Client: What surface of the target does this binder cover?

Consultant: Two helical stretches, their adjoining loops, and a further loop running into a strand, all on a CRISPR locus-related DNA-binding protein from a Candidatus Bathyarchaeota archaeon. Every structure and binding effect we discuss is computed, not measured.

Client: The target sequence is: MVNRAIILTLGFDEKFAIRALMRAAPLKDDEIVVIIPAIKDERCKKAMDSLKSFCDISGGAMFDVKEVPITEPEIAIATIYRTFSQKLKNGKRLYLNLSGGMRALILETLAAALAVARHIPDIKVEVELENFGGIAEFILSYFMLSPPGSLDLSILTCIKELEAICKHATLDAITSKTRIPRSTVYRRLLDLVEKGYVKLERQGKRVVYSLTDLGRMWA

The starting 66-residue minibinder is: NLIEEFRKEFDALPPEEKLSYAKIQYEARDRVFESFEERGPTEKARKFAKEYKELATELYEEAKKQ

Computed backbone of the complex, before any changes:
């Protein structure tokens, strides 16, 4: 079983983190990493103590606390990035829950996660809504927010144009319209699917590509 | 007591949010028990897992009636 590092941002209310742990259902070899602001506030201390007490009841898992200077974002982001890099080097998969904590802490943690994700397979992220109406779940690779290169943008635009005239965006259609070599179009489409900008669907013997809402953002 | 805190949190929600809250807890109930058993169960951990499972079921049934 693959070992996880379960990352929790914590502020003044530990119940989001506790619910996240219950959903994550940590196993013996999982690690729990709690990121907290380096501030002197009794509410933060009480929340951390409560979370640790809950983890002690459940047994087994390594519990680790990382304090970061949240008003110094370059230091905070770099510290969190190094923490994530160390866990990945040790063979852990990252599972992030960004439901709790001060907004600055959440933003800094997300920034570090996006930086790490540039070189690492999908990182699962979970956020529980404050109104308890649900849980937002995504894989960070869906949100590779860097602008596509000109080649990828041409392909996305082509798919958009084909969809606008109700034509199927097949590999042949995209290749013909863009005049990009077929093997290049295929490789770029695979990457665009992995990034969550394009989805494919088999329709009989052919594969049809379409834009996701994220892909439309660039097209 | 964490079980009592979850009950209070549920009770304070408006009706439309109660069902969503309870469903999330209900769907996790068996996984919580399995996690505690795998991670080296203690009497305290078993007691909590049992109480949580009972609470989650109770909240879900209560929310469905509304």
């Amino acid at each position: 079983m693959v070992n996880r590092a379960i990352i929790l941002t914590l502020g003044f209310d530990e119940k989001f983190a506790i619910r996240a742990l219950m959903r994550a259902a940590p196993l013996k070899d999982d690690e729990i990493v709690v990121i907290i602001p380096a501030i002197k506030d009794e509410r933060c201390k009480k929340a951390m103590d409560s979370l640790k007490s809950f983890c002690d009841i459940s047994g087994g898992a390594m519990f680790d606390v990382k304090e970061v200077p949240i008003t110094e974002p370059e230091i905070a982001i770099a510290t969190i990035y190094r923490t994530f890099s160390q866990k990945l080097k040790n063979g852990k998969r990252l599972y992030l829950n960004l439901s709790g904590g001060m907004r600055a802490l959440i933003l800094e943690t997300l920034a570090a996660a996006l930086a790490v994700a540039r070189h690492i397979p999908d990182i699962k992220v979970e956020v529980e809504l404050e109104n308890f109406g649900g849980i937002a779940e995504f894989i960070l690779s869906y949100f590779m927010l860097s602008p596509p290169g000109s080649l990828d943008l041409s392909i996305l635009t082509c798919i958009k144009e084909l969809e606008a005239i109700c034509k199927h965006a097949t590999l042949d259609a995209i290749t013909s319209k863009t005049r990009i070599p077929r093997s290049t179009v295929y490789r770029r489409l695979l990457d665009l699917v992995e990034k969550g900008y394009v989805k494919l669907e088999r329709q009989g013997k052919r594969v049809v590509y379409s834009l996701t809402d994220l892909g439309r953002m660039w097209a | 007591n964490l079980i009592e805190e979850f009950r209070k949190e549920f009770d304070a929600l408006p009706p439309e949010e109660k069902l969503s809250y309870a469903k999330i807890q209900y769907e996790a109930r068996d996984r919580v028990f399995e996690s505690f058993e795998e991670r080296g169960p203690t009497e305290k951990a078993r007691k909590f897992a049992k109480e949580y499972k009972e609470l989650a079921t109770e909240l879900y049934e209560e929310a469905k009636k509304q």

Does A28I, in the binder's second helix, gain affinity?

Consultant: The starting design has no reliable placement, so A28 has no assignable contacts. Predicted affinity improves, making this mutant the baseline. I28 rests against target M22 and R23, where its larger hydrophobic side chain probably provides an anchor.

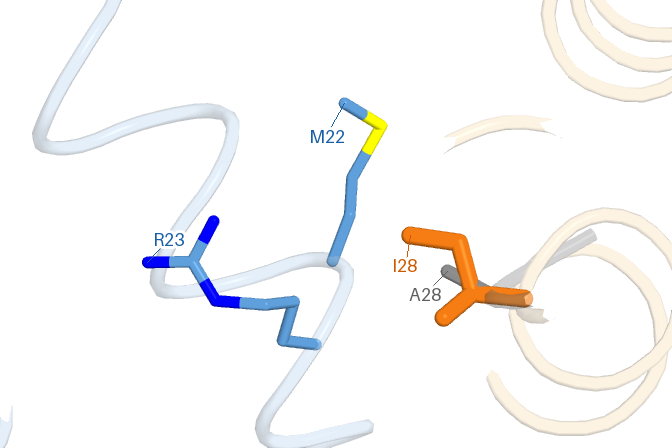
A28I beside target M22 and R23, with the old side chain gray, the new one orange and target residues blue. Each close-up shows one of several predicted models, with close polar atoms joined by dashes; the text goes by what most predictions agree on, which may be fewer bonds.

Client: Does E38D/R39L/F48V raise, lower or preserve binding?

Consultant: In helix 2, E38 grazes target L27 and K28, while R39 hydrogen-bonds to target P26 and S58. In helix 3, F48 covers target M22 and F54. Predicted binding falls sharply, and no convincing complex forms. Losing arginine's hydrogen bonds or the aromatic ring could each explain it.

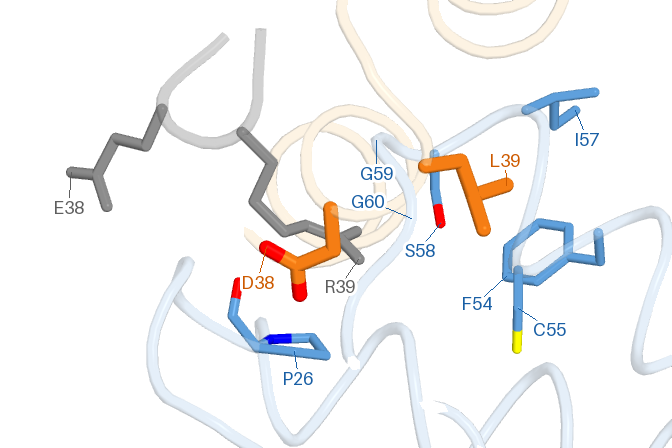
R39L and E38D overlaid on the earlier pose, near target P26, I57 and S58.

Client: Does E17L/E38D/A45N damage binding?

Consultant: E17, in helix 2, skims the target's N131–G133 loop, E38 grazes target L27 and K28, and A45, in helix 3, brushes target I57 and S58. Predicted binding is stable, and the baseline stays. L17 meets target N131, while D38 and N45 hydrogen-bond to the target backbone. Losses elsewhere, including binder T42's hydrogen bond to target I57, may offset that.

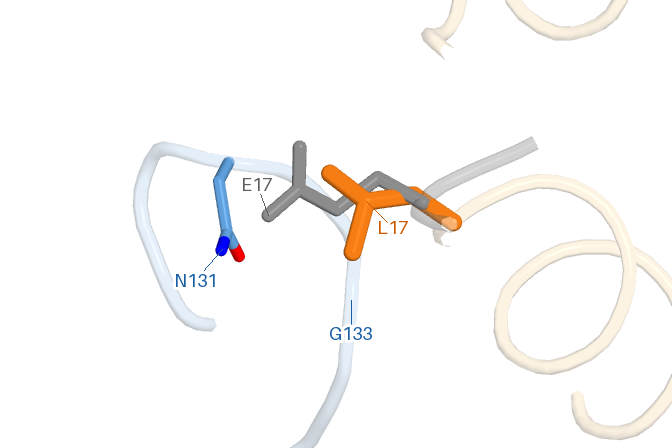
E17L beside target N131 and G133.

Client: Is L13V a gain-of-affinity mutation?

Consultant: L13, in the loop after helix 1, leans on target F132. Yes, modelled affinity improves, and we keep it. Valine holds that contact, and binder F48 now reaches target I57. The shorter side chain may let the binder settle differently.

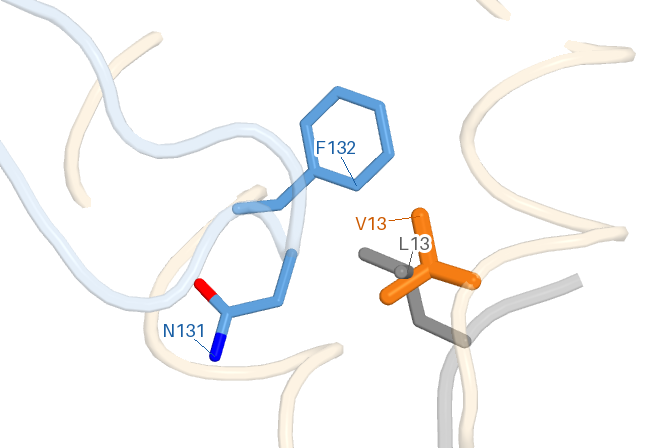
L13V beside target N131 and F132.

Client: Which way does E17I/F36I/F48L move binding?

Consultant: E17 skims the target's N131 loop. F36, in helix 2, lies against target F54 and S58, and F48 against target M22, F54 and I57. Predicted binding drops steeply, leaving no dependable placement. Removing both rings around target F54 is a plausible cause.

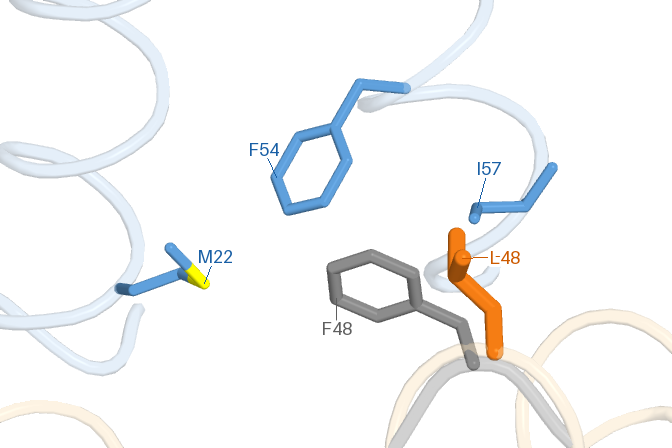
F48L overlaid on the earlier pose, near target M22, F54 and I57.

Client: Does E17L/K44E/A45G hurt binding?

Consultant: E17 has only its light loop contact, K44 in helix 3 rests on target I57, and A45 brushes target I57 and S58. It doesn't; predicted binding improves, and this becomes the baseline. L17 packs against target N131 and G133, E44 retains target I57, and binder T42 gains a backbone hydrogen bond there. Glycine may allow a closer approach, though no mutation earns the credit alone.

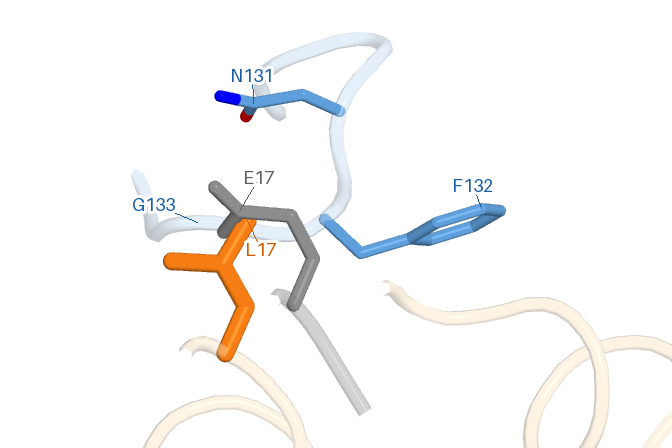
E17L beside target N131, F132 and G133.

Client: Does E9D/P14D/G40Y gain affinity?

Consultant: E9, in helix 1, forms a salt bridge with target R19 and touches target K15 and F132. Binder loop residues P14 and G40 graze target N131 and G59, respectively. No, expected affinity is greatly reduced, with no reliable pose. Replacing proline and glycine may distort the binder's turns.

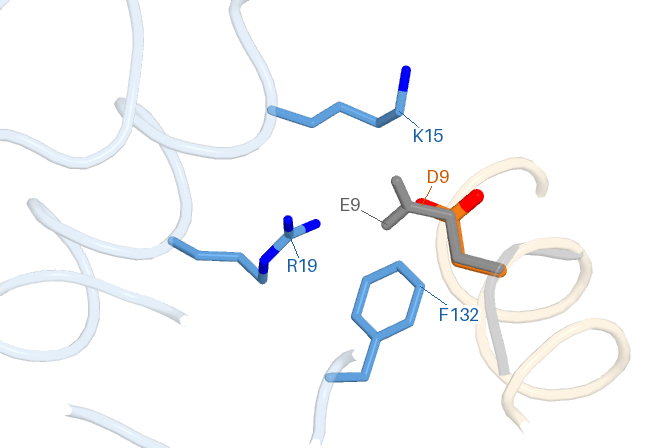
E9D overlaid on the earlier pose, near target K15, R19 and F132.

Client: Does F6Q/L17D/P41G raise, lower or preserve binding?

Consultant: F6, in helix 1, spans target K15, R19 and M22. L17 contacts target N131 and G133, and P41, in the second loop, target S58. Predicted binding is much lower. Q6 retains only target M22, D17 hydrogen-bonds to target N131, and G41 makes little contact. Lost hydrophobic packing probably outweighs the new hydrogen bonding.

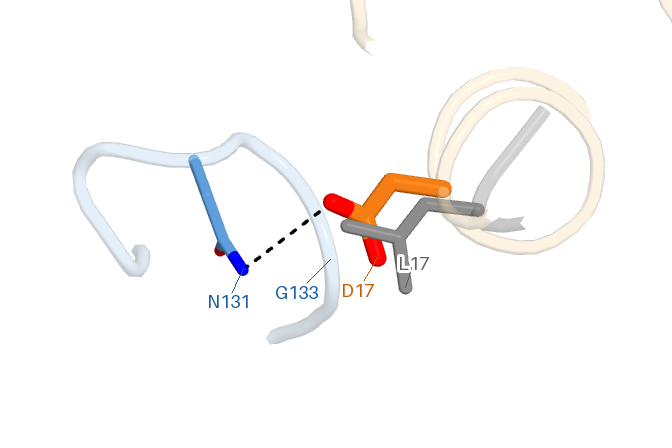
L17D beside target N131 and G133.

Client: Is P41A alone damaging?

Consultant: P41 sits against target S58. Computed binding is stable, so the baseline stands. Alanine keeps that contact, suggesting the proline ring is dispensable.

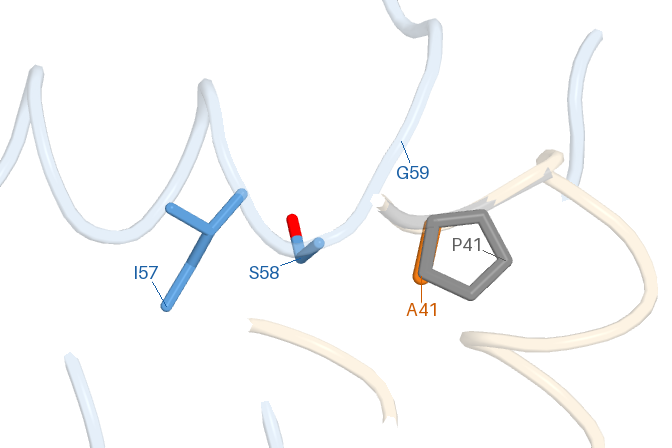
P41A beside target I57, S58 and G59.

Client: Does T42S, in the same loop, increase affinity?

Consultant: T42 packs against target I57 and hydrogen-bonds to its backbone through both main chain and side chain. No, predicted affinity is essentially unchanged. Serine keeps the bonds but loses the packing, so threonine's methyl group seems to add little.

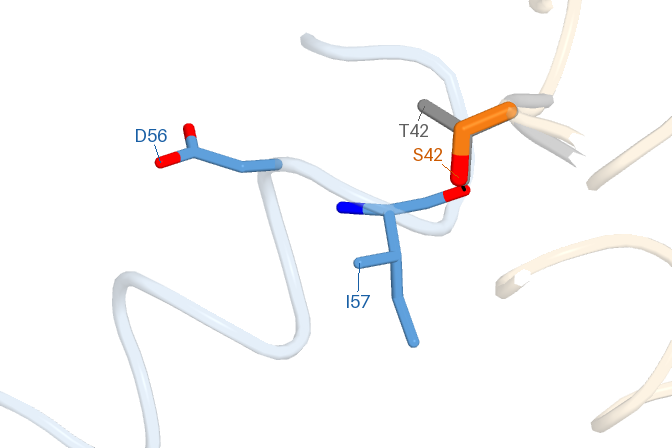
T42S beside target D56 and I57.

Client: What does S20N do to binding?

Consultant: S20, in helix 2, only just reaches target G133. Modelled binding is preserved. N20 hydrogen-bonds to that residue's backbone, perhaps merely replacing a bond to water.

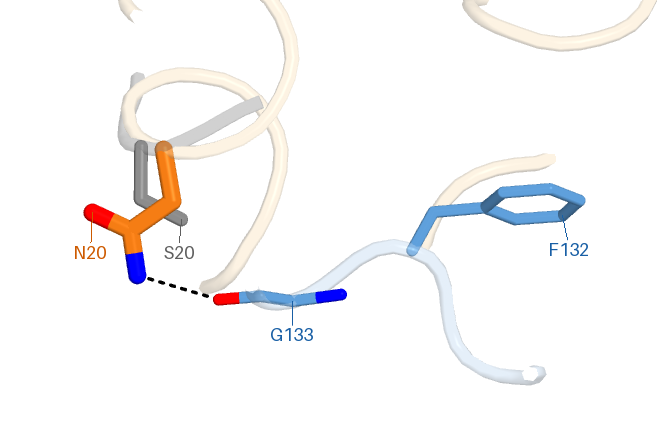
S20N beside target F132 and G133.

Client: Does L17K harm binding?

Consultant: L17 lies against target N131 and G133. It doesn't; predicted binding holds steady. Lysine hydrogen-bonds to the backbone of target N131 and leans on target F132, so this position apparently need not be strictly hydrophobic.

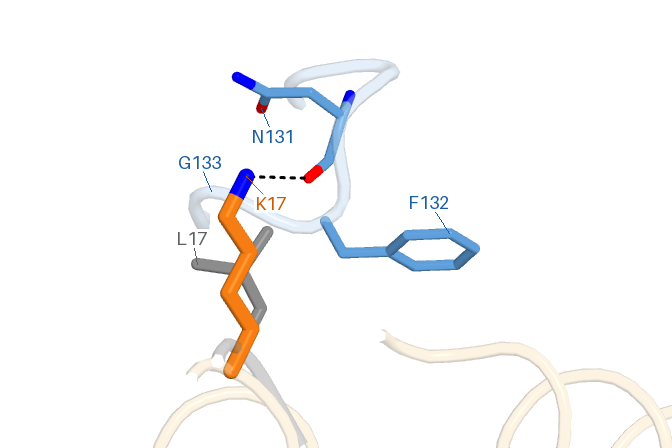
L17K beside target N131, F132 and G133.

Client: Is Y52I a gain-of-affinity mutation?

Consultant: Y52, in helix 3, rests on target M22. No, computed affinity is about the same, and again the baseline stays. Isoleucine scarcely reaches that methionine, but new contacts elsewhere, such as binder F6 with target I18, may compensate.

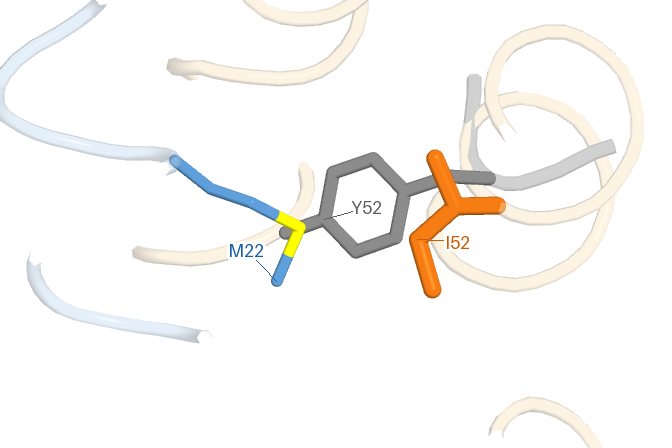
Y52I beside target M22.

Client: Does F36S raise, lower or preserve binding?

Consultant: F36 covers target F54 and S58. The mutation lowers predicted binding. Serine makes no lasting contact with the target, and since it is the only change, the ring's hydrophobic packing probably matters.

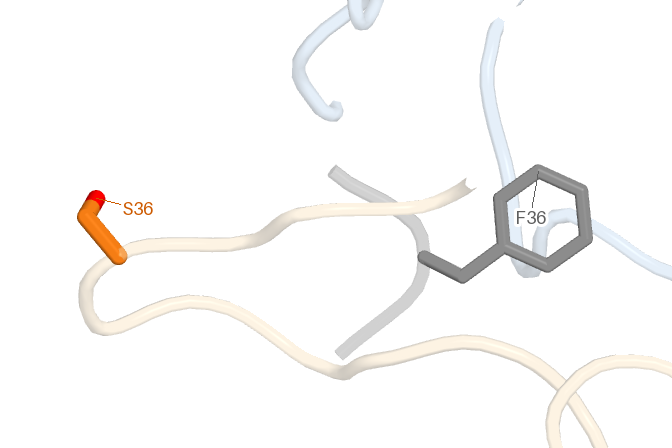
F36S with the old binder overlaid on the new pose and no target residue close enough to draw.

Client: Does Y21R/F36L/F48L damage binding?

Consultant: Y21, in helix 2, meets target F132, while F36 and F48 share target F54. It does; predicted binding suffers badly, and the binder has no credible placement. Leucine may be a poor substitute for those rings, though losing the tyrosine could also contribute.

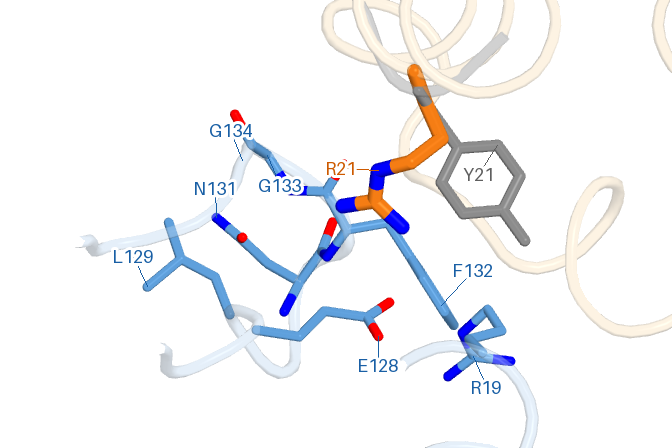
Y21R overlaid on the earlier pose, near target R19, N131, F132 and G133.

Client: Does E9D/L17I/Y52F gain affinity?

Consultant: E9 pairs with target R19 and touches target K15 and F132, but lies near the like-charged target D13. L17 contacts target N131 and G133, and Y52 target M22. Yes, predicted affinity improves, giving a new baseline. D9 bridges both target K15 and R19, I17 keeps target N131, and F52 keeps target M22. Better charge pairing may help, although its effect isn't isolated. This also suggests the loop mutations were the trouble in E9D/P14D/G40Y.

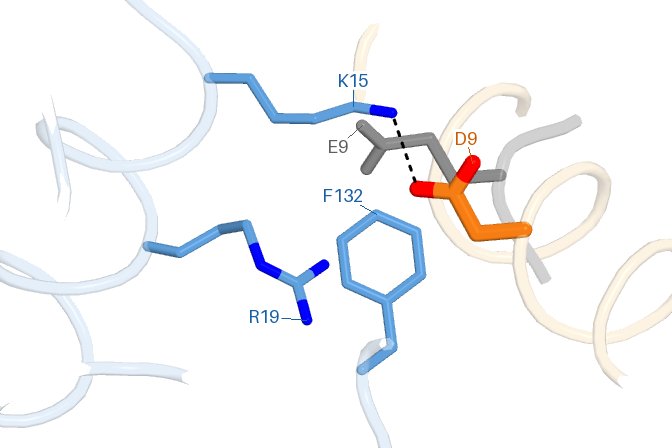
E9D beside target K15, R19 and F132.

Client: Which way does E5Y/I17Y/G45Y move binding?

Consultant: E5, in helix 1, grazes target K15, I17 rests on target N131, and G45 brushes target I57. Predicted binding falls a long way. All three tyrosines make contacts, Y45 with target F54, I57 and S58. However, binder F6 loses target M22 and binder F36 loses target F54, so the added bulk may displace more useful packing.

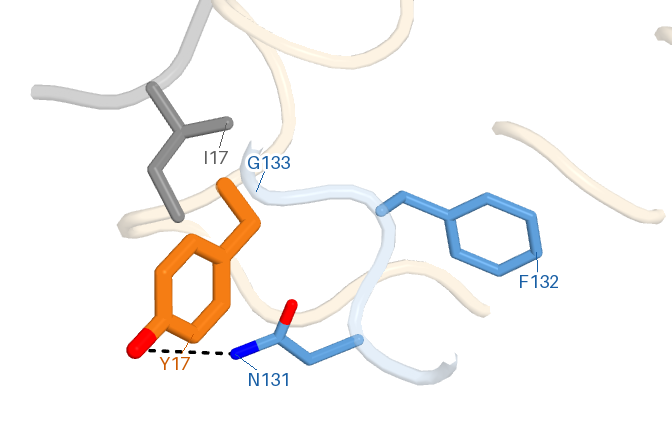
I17Y beside target N131, F132 and G133.

Client: Which design is best overall?

Consultant: The one carrying E9D/L13V/E17I/A28I/K44E/A45G/Y52F relative to the start. It is predicted to bind far better, with a confidently modelled interface.

Its sequence is: NLIEEFRKDFDAVPPEIKLSYAKIQYEIRDRVFESFEERGPTEEGRKFAKEFKELATELYEEAKKQ

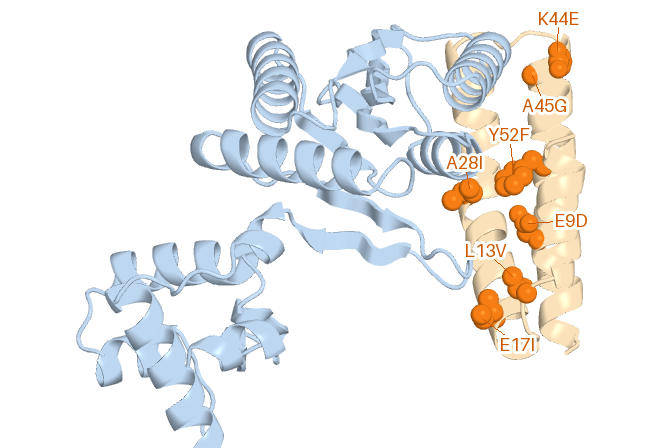
The final complex, with the target pale blue, the binder pale orange and side chains that differ from the start as orange spheres.

Client: So what does this target want from a binder?

Consultant: The predictions favor hydrophobic coverage of target M22 and F54. Single mutations support isoleucine at binder position 28 and phenylalanine at 36, while the case for F6 and F48 comes from combined mutants. At one edge, they favor binder V13 and Y21 against target F132, with an acidic residue at 9 pairing with target K15 and R19. At the other, they retain binder R39 bonding to target P26 and S58, and a small hydroxyl side chain at 42 for the backbone of target I57.

Binder positions 17, 20, 41 and 52 tolerate some variation. The predictions argue against shrinking the central phenylalanines, replacing P14 and G40 together, or crowding positions 5, 17 and 45 with tyrosines all at once.